# Recognizing a strand edge on an SHS2 domain-containing protein

An exposed β-strand poses a double problem: a partner must replace the water around its backbone and also fit the neighboring side chains. The target, an SHS2 domain-containing protein from Bacteroidota, presents such a strand beside a partly polar helix.

Target sequence: MKVEYLPHTADIRMRITAAHLQELFHVGIIGMGNILKENFCLQDYPFDQKLKIEITASDPTCLLIDFLSEVLSVSCTEKGIFCKVIFIEFTPIKTIAEIYGKHVFGFDEEIKAVTYHEADIFKNNDGHWETMVVFDI

Starting minibinder, 89 residues: EPRTLDLSALRKGDRSAGEAYTLGATVVYDGNEIELPARVRYKGKVYTLTAVFPLYDVDSEDRLQVELIDANGNLLVVSVRFSELELVR

Predicted structure:
Amino acid sequence: MKVEYLPHTADIRMRITAAHLQELFHVGIIGMGNILKENFCLQDYPFDQKLKIEITASDPTCLLIDFLSEVLSVSCTEKGIFCKVIFIEFTPIKTIAEIYGKHVFGFDEEIKAVTYHEADIFKNNDGHWETMVVFDI
Amino acid sequence: EPRTLDLSALRKGDRSAGEAYTLGATVVYDGNEIELPARVRYKGKVYTLTAVFPLYDVDSEDRLQVELIDANGNLLVVSVRFSELELVR
């Protein structure tokens, strides 16, 4: 019997900041959307997809990673990129969110995972919320 | 100079900078001027309203996203019509 481990995927490291905690989540999906398709969330589209998602986690960092992971999963399933979020409810450990996106025929990059690696939400010197998010490509 | 959000002047499809109306900002609603932070009742509980986020670029129901802090300092963000908030003294 034999097991072989072959070459790896690359990473993308994204740094995000926001004045309000829920805005960090919004800029997170914008950044992820722009990785999936270059500059996609920088453009003004009429959105044609809307979904509701609900995430509960043990802390705000886990909440962010689980939120981004669910949006990524939905993006792959619905073949869309989501650039907007409305929080029906948001606390540091729970969100019920409406996400808005647009159908795409393909992605420029495949994201295999949103990892917990290096993720740690903190207040920076400007008083803004900040974290790294590492994507497994 | 503190910014003013006039809810009677909002139009569907208008774009904003997407920034919050926070400390010292004024919300104009139903002929009243409401300076942030303000005390509000939401679903029977009193909170401090600390920020308001316009949502009119994607929302046809005139909802606002609002930042509420309870008496213990716990954060709650909700999307509501402003009429769902009752000002308290």
């Amino acid at each position: 019997m034999k097991v072989e481990y072959l070459p790896h995927t690359a990473d993308i490291r994204m740094r995000i900041t926001a004045a309000h905690l829920q805005e960090l989540f919004h800029v997170g999906i914008i950044g992820m959307g722009n990785i999936l398709k270059e500059n996609f969330c920088l453009q003004d589209y009429p959105f044609d997809q809307k979904l509701k998602i609900e995430i509960t986690a043990s802390d705000p960092t886990c909440l962010l990673i689980d939120f981004l992971s669910e949006v990524l999963s939905v993006s792959c399933t619905e073949k869309g990129i989501f650039c907007k979020v409305i929080f029906i409810e948001f606390t540091p450990i729970k969100t019920i969110a409406e996400i808005y996106g647009k159908h795409v025929f393909g992605f420029d990059e495949e994201i295999k995972a949103v990892t917990y690696h290096e993720a740690d939400i903190f207040k920076n010197n400007d008083g803004h919320w900040e974290t790294m998010v590492v994507f497994d490509i | 100079e503190p910014r003013t959000l006039d809810l009677s002047a909002l139009r569907k499809g208008d774009r904003s900078a997407g920034e919050a109306y926070t400390l010292g900002a004024t919300v104009v609603y139903d002929g009243n001027e409401i300076e942030l932070p303000a005390r509000v009742r939401y679903k029977g509980k009193v909170y401090t309203l600390t920020a308001v986020f316009p949502l009119y670029d994607v929302d046809s129901e005139d909802r606002l996203q609002v930042e509420l802090i309870d008496a213990n300092g716990n954060l709650l963000v909700v999307s509501v019509r402003f009429s769902e908030l009752e000002l308290v003294r």

All structures and binding outcomes here are computed, not measured. Each step mutates the incumbent, the best binder so far.

## 1. Two loops and two strands

The mutations are Glu19Pro, Asp57Pro, Gln65Glu and Ser79Ala. Glu19 has no steady contact, Asp57 forms a salt bridge with target Lys84, and Gln65 and Ser79 hydrogen-bond to the backbone of target Phe87.

The predicted consequence is better binding, and all four carry forward. Ala79 keeps its backbone pairing and rests against target Ile88, while Glu65 retains glutamine's contacts. Binder Phe53 gains target Gln22, and binder Asp59 gains target Ile86. This packing may outweigh losing the salt bridge and binder Ala20's contact with target His20, though no mutation can be credited alone.

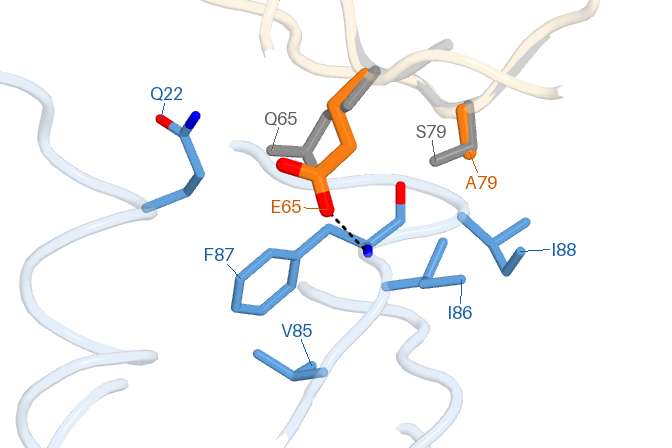
Ser79Ala and Gln65Glu near target Gln22, Phe87 and Ile88, with old side chains gray, new ones orange and target residues blue. In every panel, a dashed line is a polar contact in that particular model; the text goes by what most predictions agree on, which may be fewer bonds.

## 2. Side-chain size along strand 7

Glu67Thr, Leu76Phe, Val77Gly and Ala79Val come together. Glu67 hydrogen-bonds to target His20, Leu76 grazes the target strand, and Val77 and Ala79 pair with it.

The variant is dropped: predicted binding is far worse. No reliable complex emerges, perhaps because glycine loosens the strand and removes packing against target Gln22 and Phe90.

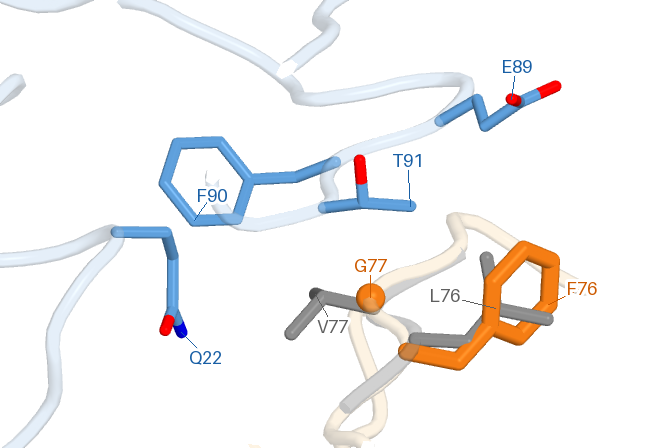
Val77Gly and Leu76Phe, overlaid on the incumbent's pose, near target Gln22 and Phe90.

## 3. Leucines and their neighbors

This step makes Asp59Glu, Leu75Ile, Leu76Tyr and Val78Leu. Asp59 touches target Ile86, and Leu75 nestles against target Leu21, Phe90 and Pro92. The other two are peripheral.

Following these mutations, predicted binding is reduced, and the incumbent stays. The binder docks differently, with Ile75 against target Phe47, Asp48 and Tyr100, and Tyr76 against target Pro46. The reshaped strand may fit its original site less well.

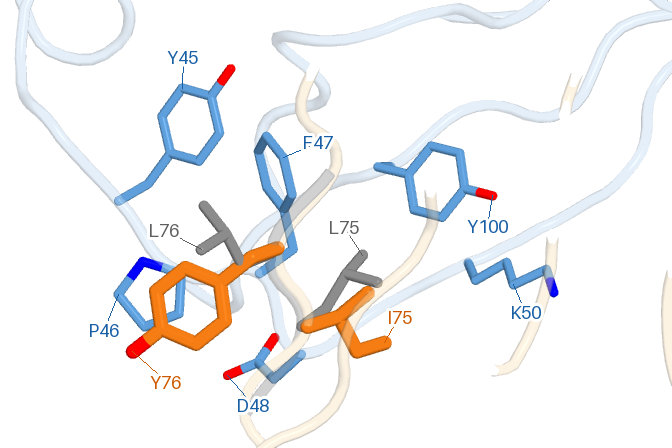
Leu75Ile and Leu76Tyr near target Pro46, Phe47 and Tyr100, with the old binder overlaid on the new pose.

## 4. Outside the main contact

Among Ser8Asp, Thr22Ser, Asp30Asn and Val80Ala, only Thr22Ser replaces a residue that even brushes the target, at its His20.

The set improves predicted binding and joins the incumbent. The new residues add no contacts, but binder Glu65 gains hydrogen bonds to target Gln22 and His26, while binder Ala79 loses its backbone bond to target Ile88. A small repositioning is plausible, though the contacts do not reveal its cause.

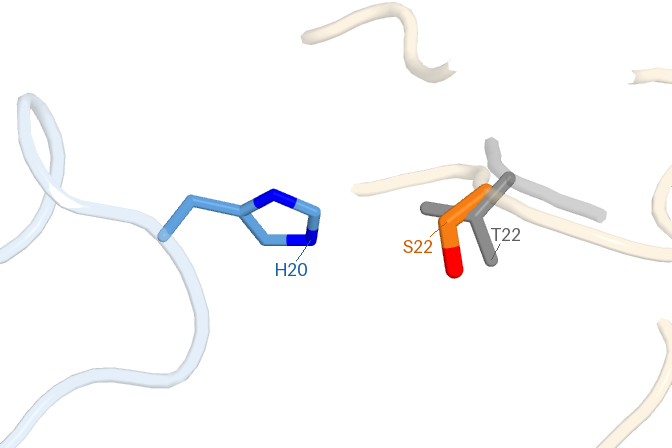
Thr22Ser beside target His20.

## 5. Facing the helix

Phe53Tyr and Glu65Arg accompany Leu76Met and Val77Met. Phe53 lies against target His20, Gln22 and Glu23, while Glu65 links the target's helix and strand.

The computed consequence is far weaker binding, with no dependable docking. Arginine, a hydrogen-bond donor, probably cannot replace glutamate as an acceptor.

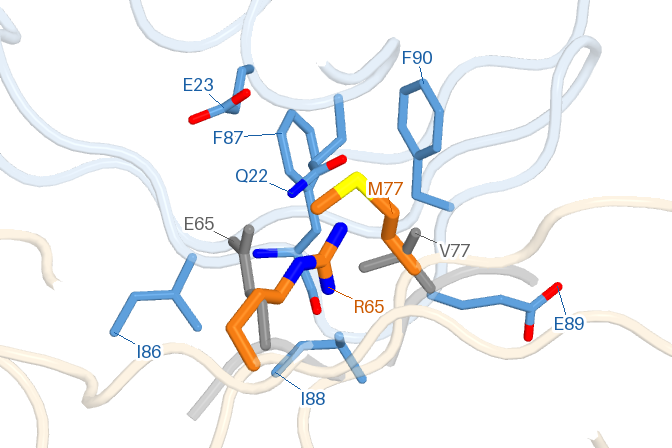
Glu65Arg and Val77Met, overlaid on the incumbent's pose, near target Gln22, Phe87 and Phe90.

## 6. Both ends of strand 7

The mutations are Ala51Leu, Leu75Ala, Leu76Ser and Ala79Asp. Ala51 skims target His20, Leu75 contacts target Leu21 and Pro92, and Ala79 meets target Ile88.

This variant is discarded, being predicted to bind far worse. Its placement is uncertain. Trimming the leucines removes nonpolar surface, and burying aspartate beside an isoleucine is probably costly.

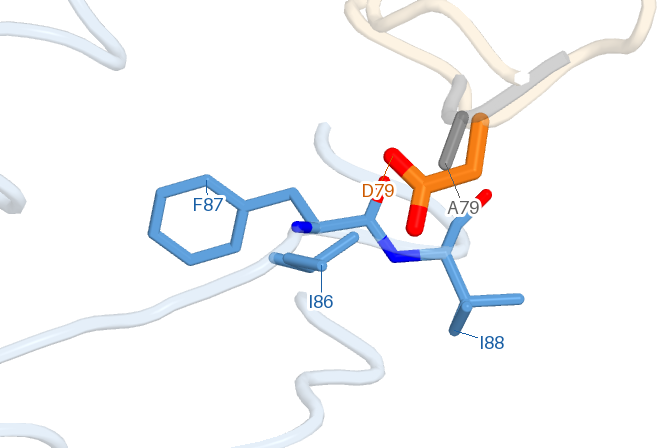
Ala79Asp, overlaid on the incumbent's pose, near target Ile86, Phe87 and Ile88.

## 7. Around target Ile86

Leu55Asp and Asp59Pro replace two loop residues resting on target Ile86, alongside Ala51Leu and Ala79Ser.

Following these changes, predicted binding falls sharply, and no clear arrangement is found. The starting design accommodates Ser79, so suspicion falls on the others, notably the exchange of leucine for a charge against a hydrocarbon surface.

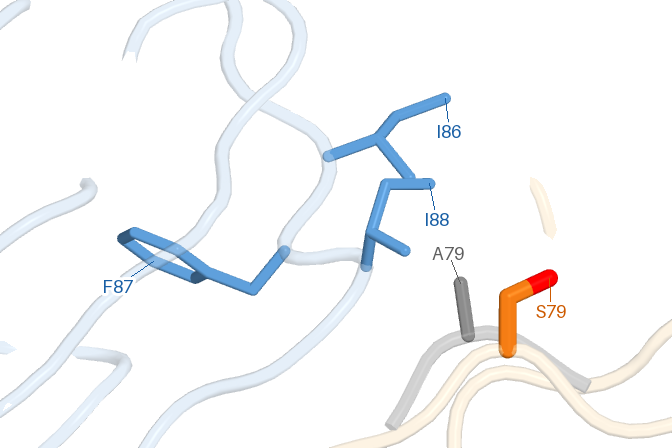
Ala79Ser, overlaid on the incumbent's pose, near target Phe87 and Ile88.

## 8. Aspartates and leucines

Ser22Asp, Phe53Leu, Leu76Asp and Val77Leu are combined. Phe53 and Val77 both lean on target Gln22, whereas Ser22 and Leu76 make only glancing contact.

The combination greatly weakens predicted binding and leaves the geometry unresolved. Leucine may reproduce neither phenylalanine's flat face nor valine's strand-favoring branch.

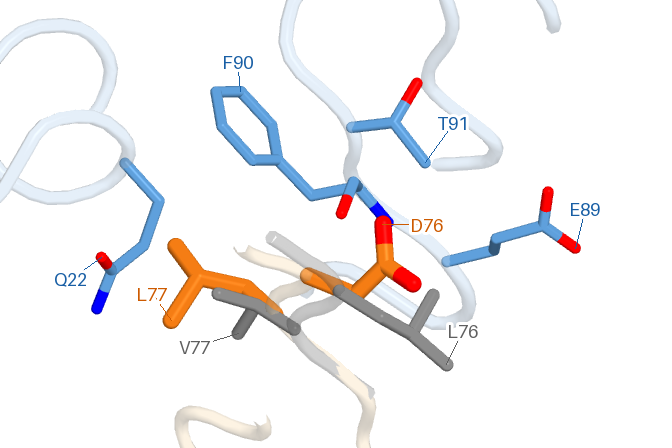
Val77Leu and Leu76Asp, overlaid on the incumbent's pose, near target Gln22, Glu89 and Phe90.

## 9. Redistributing charge

This step makes Leu36Met, Arg63Val, Leu75Glu and Leu76Ile. Leu36 has no steady contact, Arg63 forms a salt bridge with target Glu98, and Leu75 covers target Leu21 and Pro92.

The consequence is a large predicted loss of binding. No trustworthy contacts emerge, but valine cannot keep the salt bridge, and glutamate probably suits the nonpolar patch poorly.

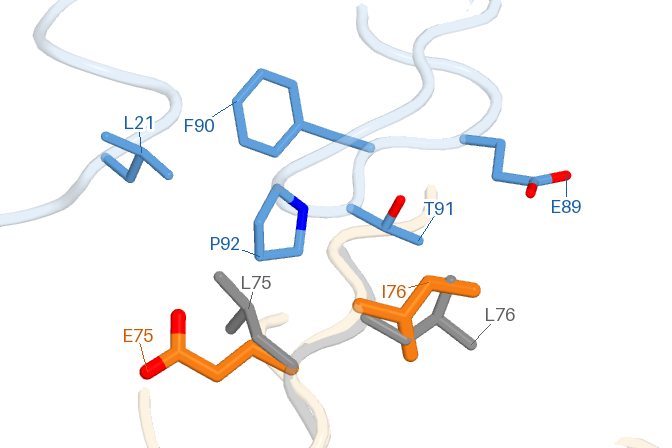
Leu75Glu and Leu76Ile near target Leu21, Phe90 and Pro92.

## 10. The glutamates of strand 6

Ala51Thr and Val58Asp accompany Glu65Leu and Glu67Tyr. Val58 touches target Lys84 and Tyr100, while the glutamates hydrogen-bond to target His20, Gln22 and His26.

The variant is set aside, with far poorer predicted binding and no settled orientation. Disrupted polar pairing is a likely contributor, since leucine's side chain cannot hydrogen-bond.

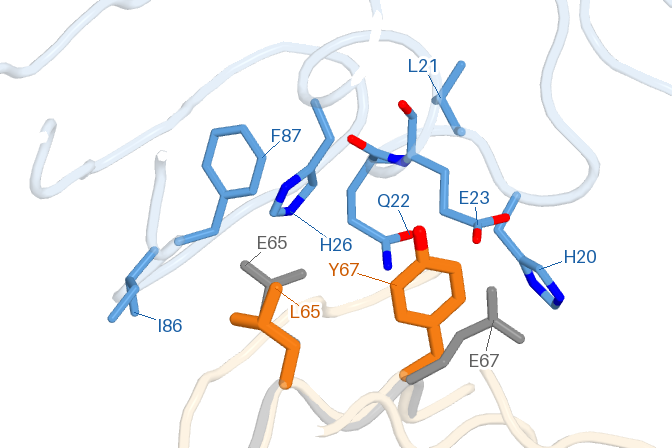
Glu65Leu and Glu67Tyr, overlaid on the incumbent's pose, near target His20, Gln22 and His26.

## 11. Amides and a proline

The mutations are Phe53Pro, Glu65Gln, Glu67Gln and Ala79Leu. The first three positions engage the target's helix region, and Ala79 its strand.

Following them, modelled binding is greatly reduced, without a credible complex. Gln65 is tolerated in the starting design, so likelier causes include proline distorting strand 5 and leucine crowding the paired backbones.

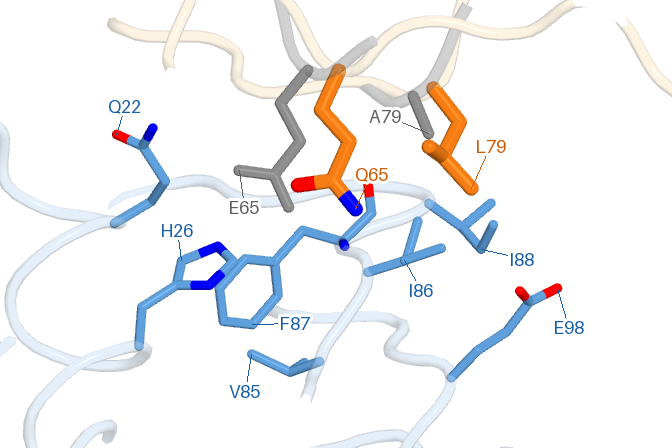
Glu65Gln and Ala79Leu, overlaid on the incumbent's pose, near target Gln22, His26 and Ile88.

## 12. Longer loop side chains

Ala20Val, Leu55Met, Asp59Gln and Glu67Lys come together. Ala20 grazes target Glu23, Leu55 and Asp59 contact target Ile86, and Glu67 bonds to target His20.

These mutations severely weaken predicted binding. Docking is indeterminate; the charge reversal may break the histidine bond, though the loop changes could also matter.

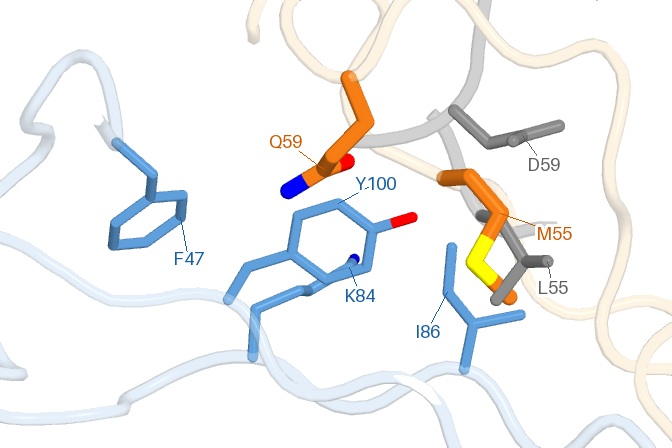
Leu55Met and Asp59Gln near target Lys84, Ile86 and Tyr100.

## 13. Across the interface

Ala51Asn joins Arg63Pro, Glu67Ser and Val77Ile, whose original residues meet target Glu98, His20 and Phe90, respectively.

The expected consequence is much weaker binding, with no convincing placement. Isoleucine preserves valine's branching, so removing two long, charged partners seems the likelier explanation.

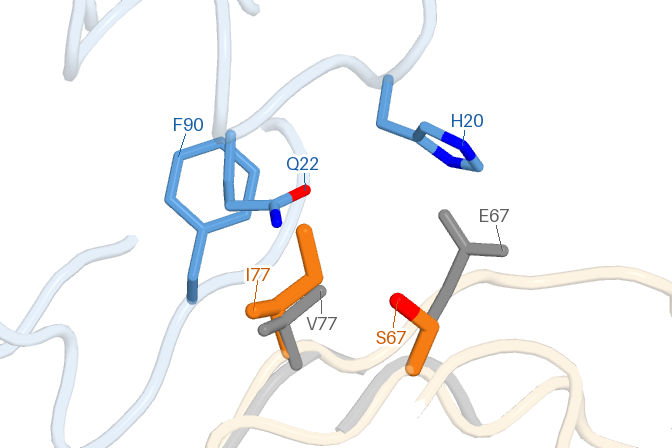
Val77Ile and Glu67Ser, overlaid on the incumbent's pose, near target His20, Gln22 and Phe90.

## 14. Aromatic rings

Ala51Asp accompanies Glu65His, Glu67Tyr and Leu75Phe, which replace both hydrogen-bonding glutamates and the leucine beside target Leu21.

The variant is rejected, as computed binding is far worse. Its contacts cannot be assigned, but three rigid rings may fit poorly where flexible chains sit.

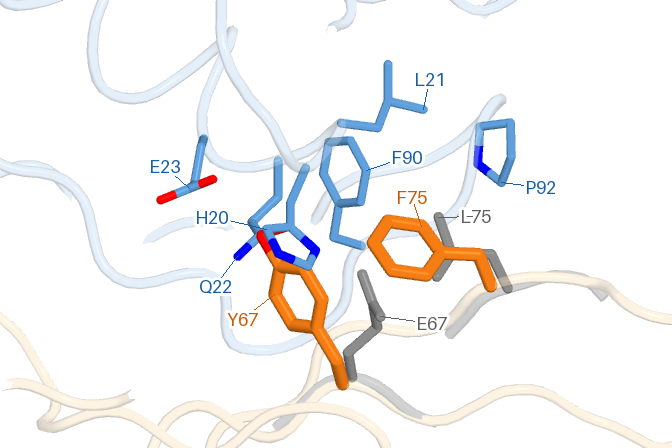
Leu75Phe and Glu67Tyr, overlaid on the incumbent's pose, near target His20, Leu21 and Pro92.

## 15. A shorter acid

This step makes Ala20Val, Arg63Leu, Glu67Asp and Leu76Ile. Arg63 pairs with target Glu98 and Glu67 with target His20, while the others scarcely reach the target.

Following these mutations, predicted binding drops steeply, and no firm pose results. Aspartate may keep the charge yet lack the reach, although losing the salt bridge could equally be responsible.

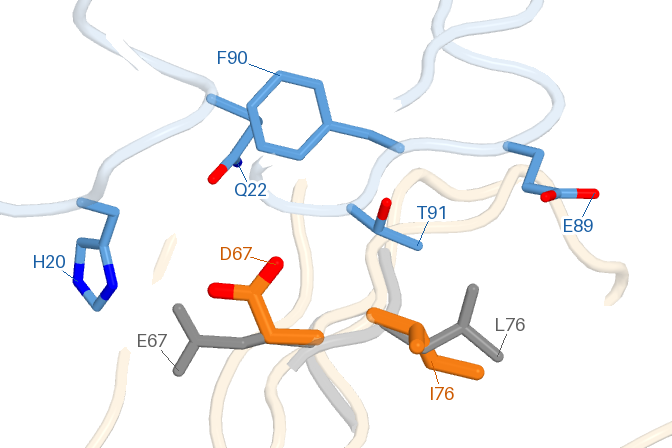
Glu67Asp and Leu76Ile, overlaid on the incumbent's pose, near target His20 and Phe90.

## 16. Bulk and charge

The mutations are Ala51Phe, Leu55Glu, Glu65Phe and Ala79Lys. Ala51 skims target His20, and the others rest on target Ile86, Phe87 and Ile88, respectively.

The predicted consequence is far worse binding, without a well-defined complex. Charges beside the isoleucines and a hydrocarbon in place of glutamate plausibly mismatch both surfaces.

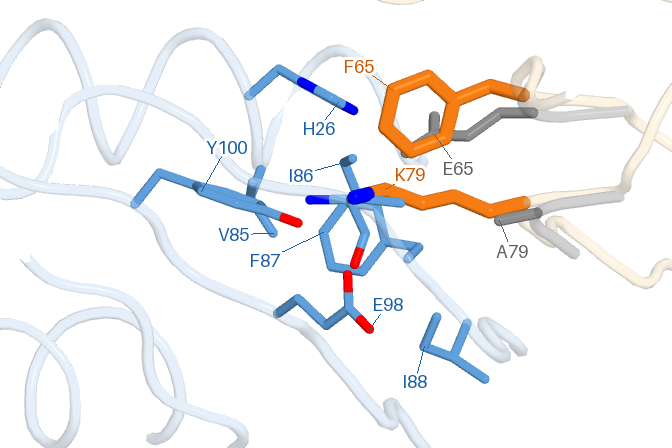
Glu65Phe and Ala79Lys, overlaid on the incumbent's pose, near target His26, Phe87 and Ile88.

## What the target asks of a binder

The best design carries the mutations of steps 1 and 4 and is predicted to bind far better than the start, through a confidently modelled interface.

Final sequence: EPRTLDLDALRKGDRSAGPAYSLGATVVYNGNEIELPARVRYKGKVYTLTAVFPLYPVDSEDRLEVELIDANGNLLVVAARFSELELVR

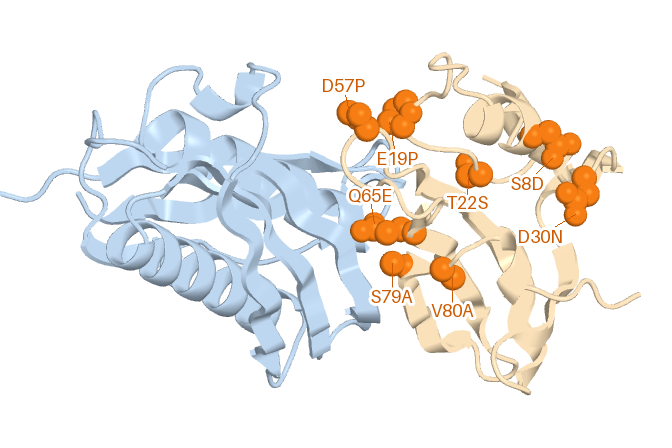
The final complex, with the target pale blue, the binder pale orange and side chains that differ from the start as orange spheres.

The predictions favor a binder strand that pairs with target Phe90 and Phe87 through compact, nonpolar Val77 and Ala79. Around it they favor hydrophobic cover: Leu75 on target Leu21 and Pro92, Leu55 on target Ile86, Val58 on target Lys84 and Tyr100, and Phe53 against the start of the target helix. The preferred polar partners are Glu65 for target Gln22 and His26, Glu67 for target His20, and Arg63 for target Glu98.

Because mutations come in groups, each preference remains an inference. Taken together, the predictions disfavor charge at binder positions 55, 75 and 79, bulk at 79, glycine or proline within the contacting strands, and replacement of the two glutamates or the arginine.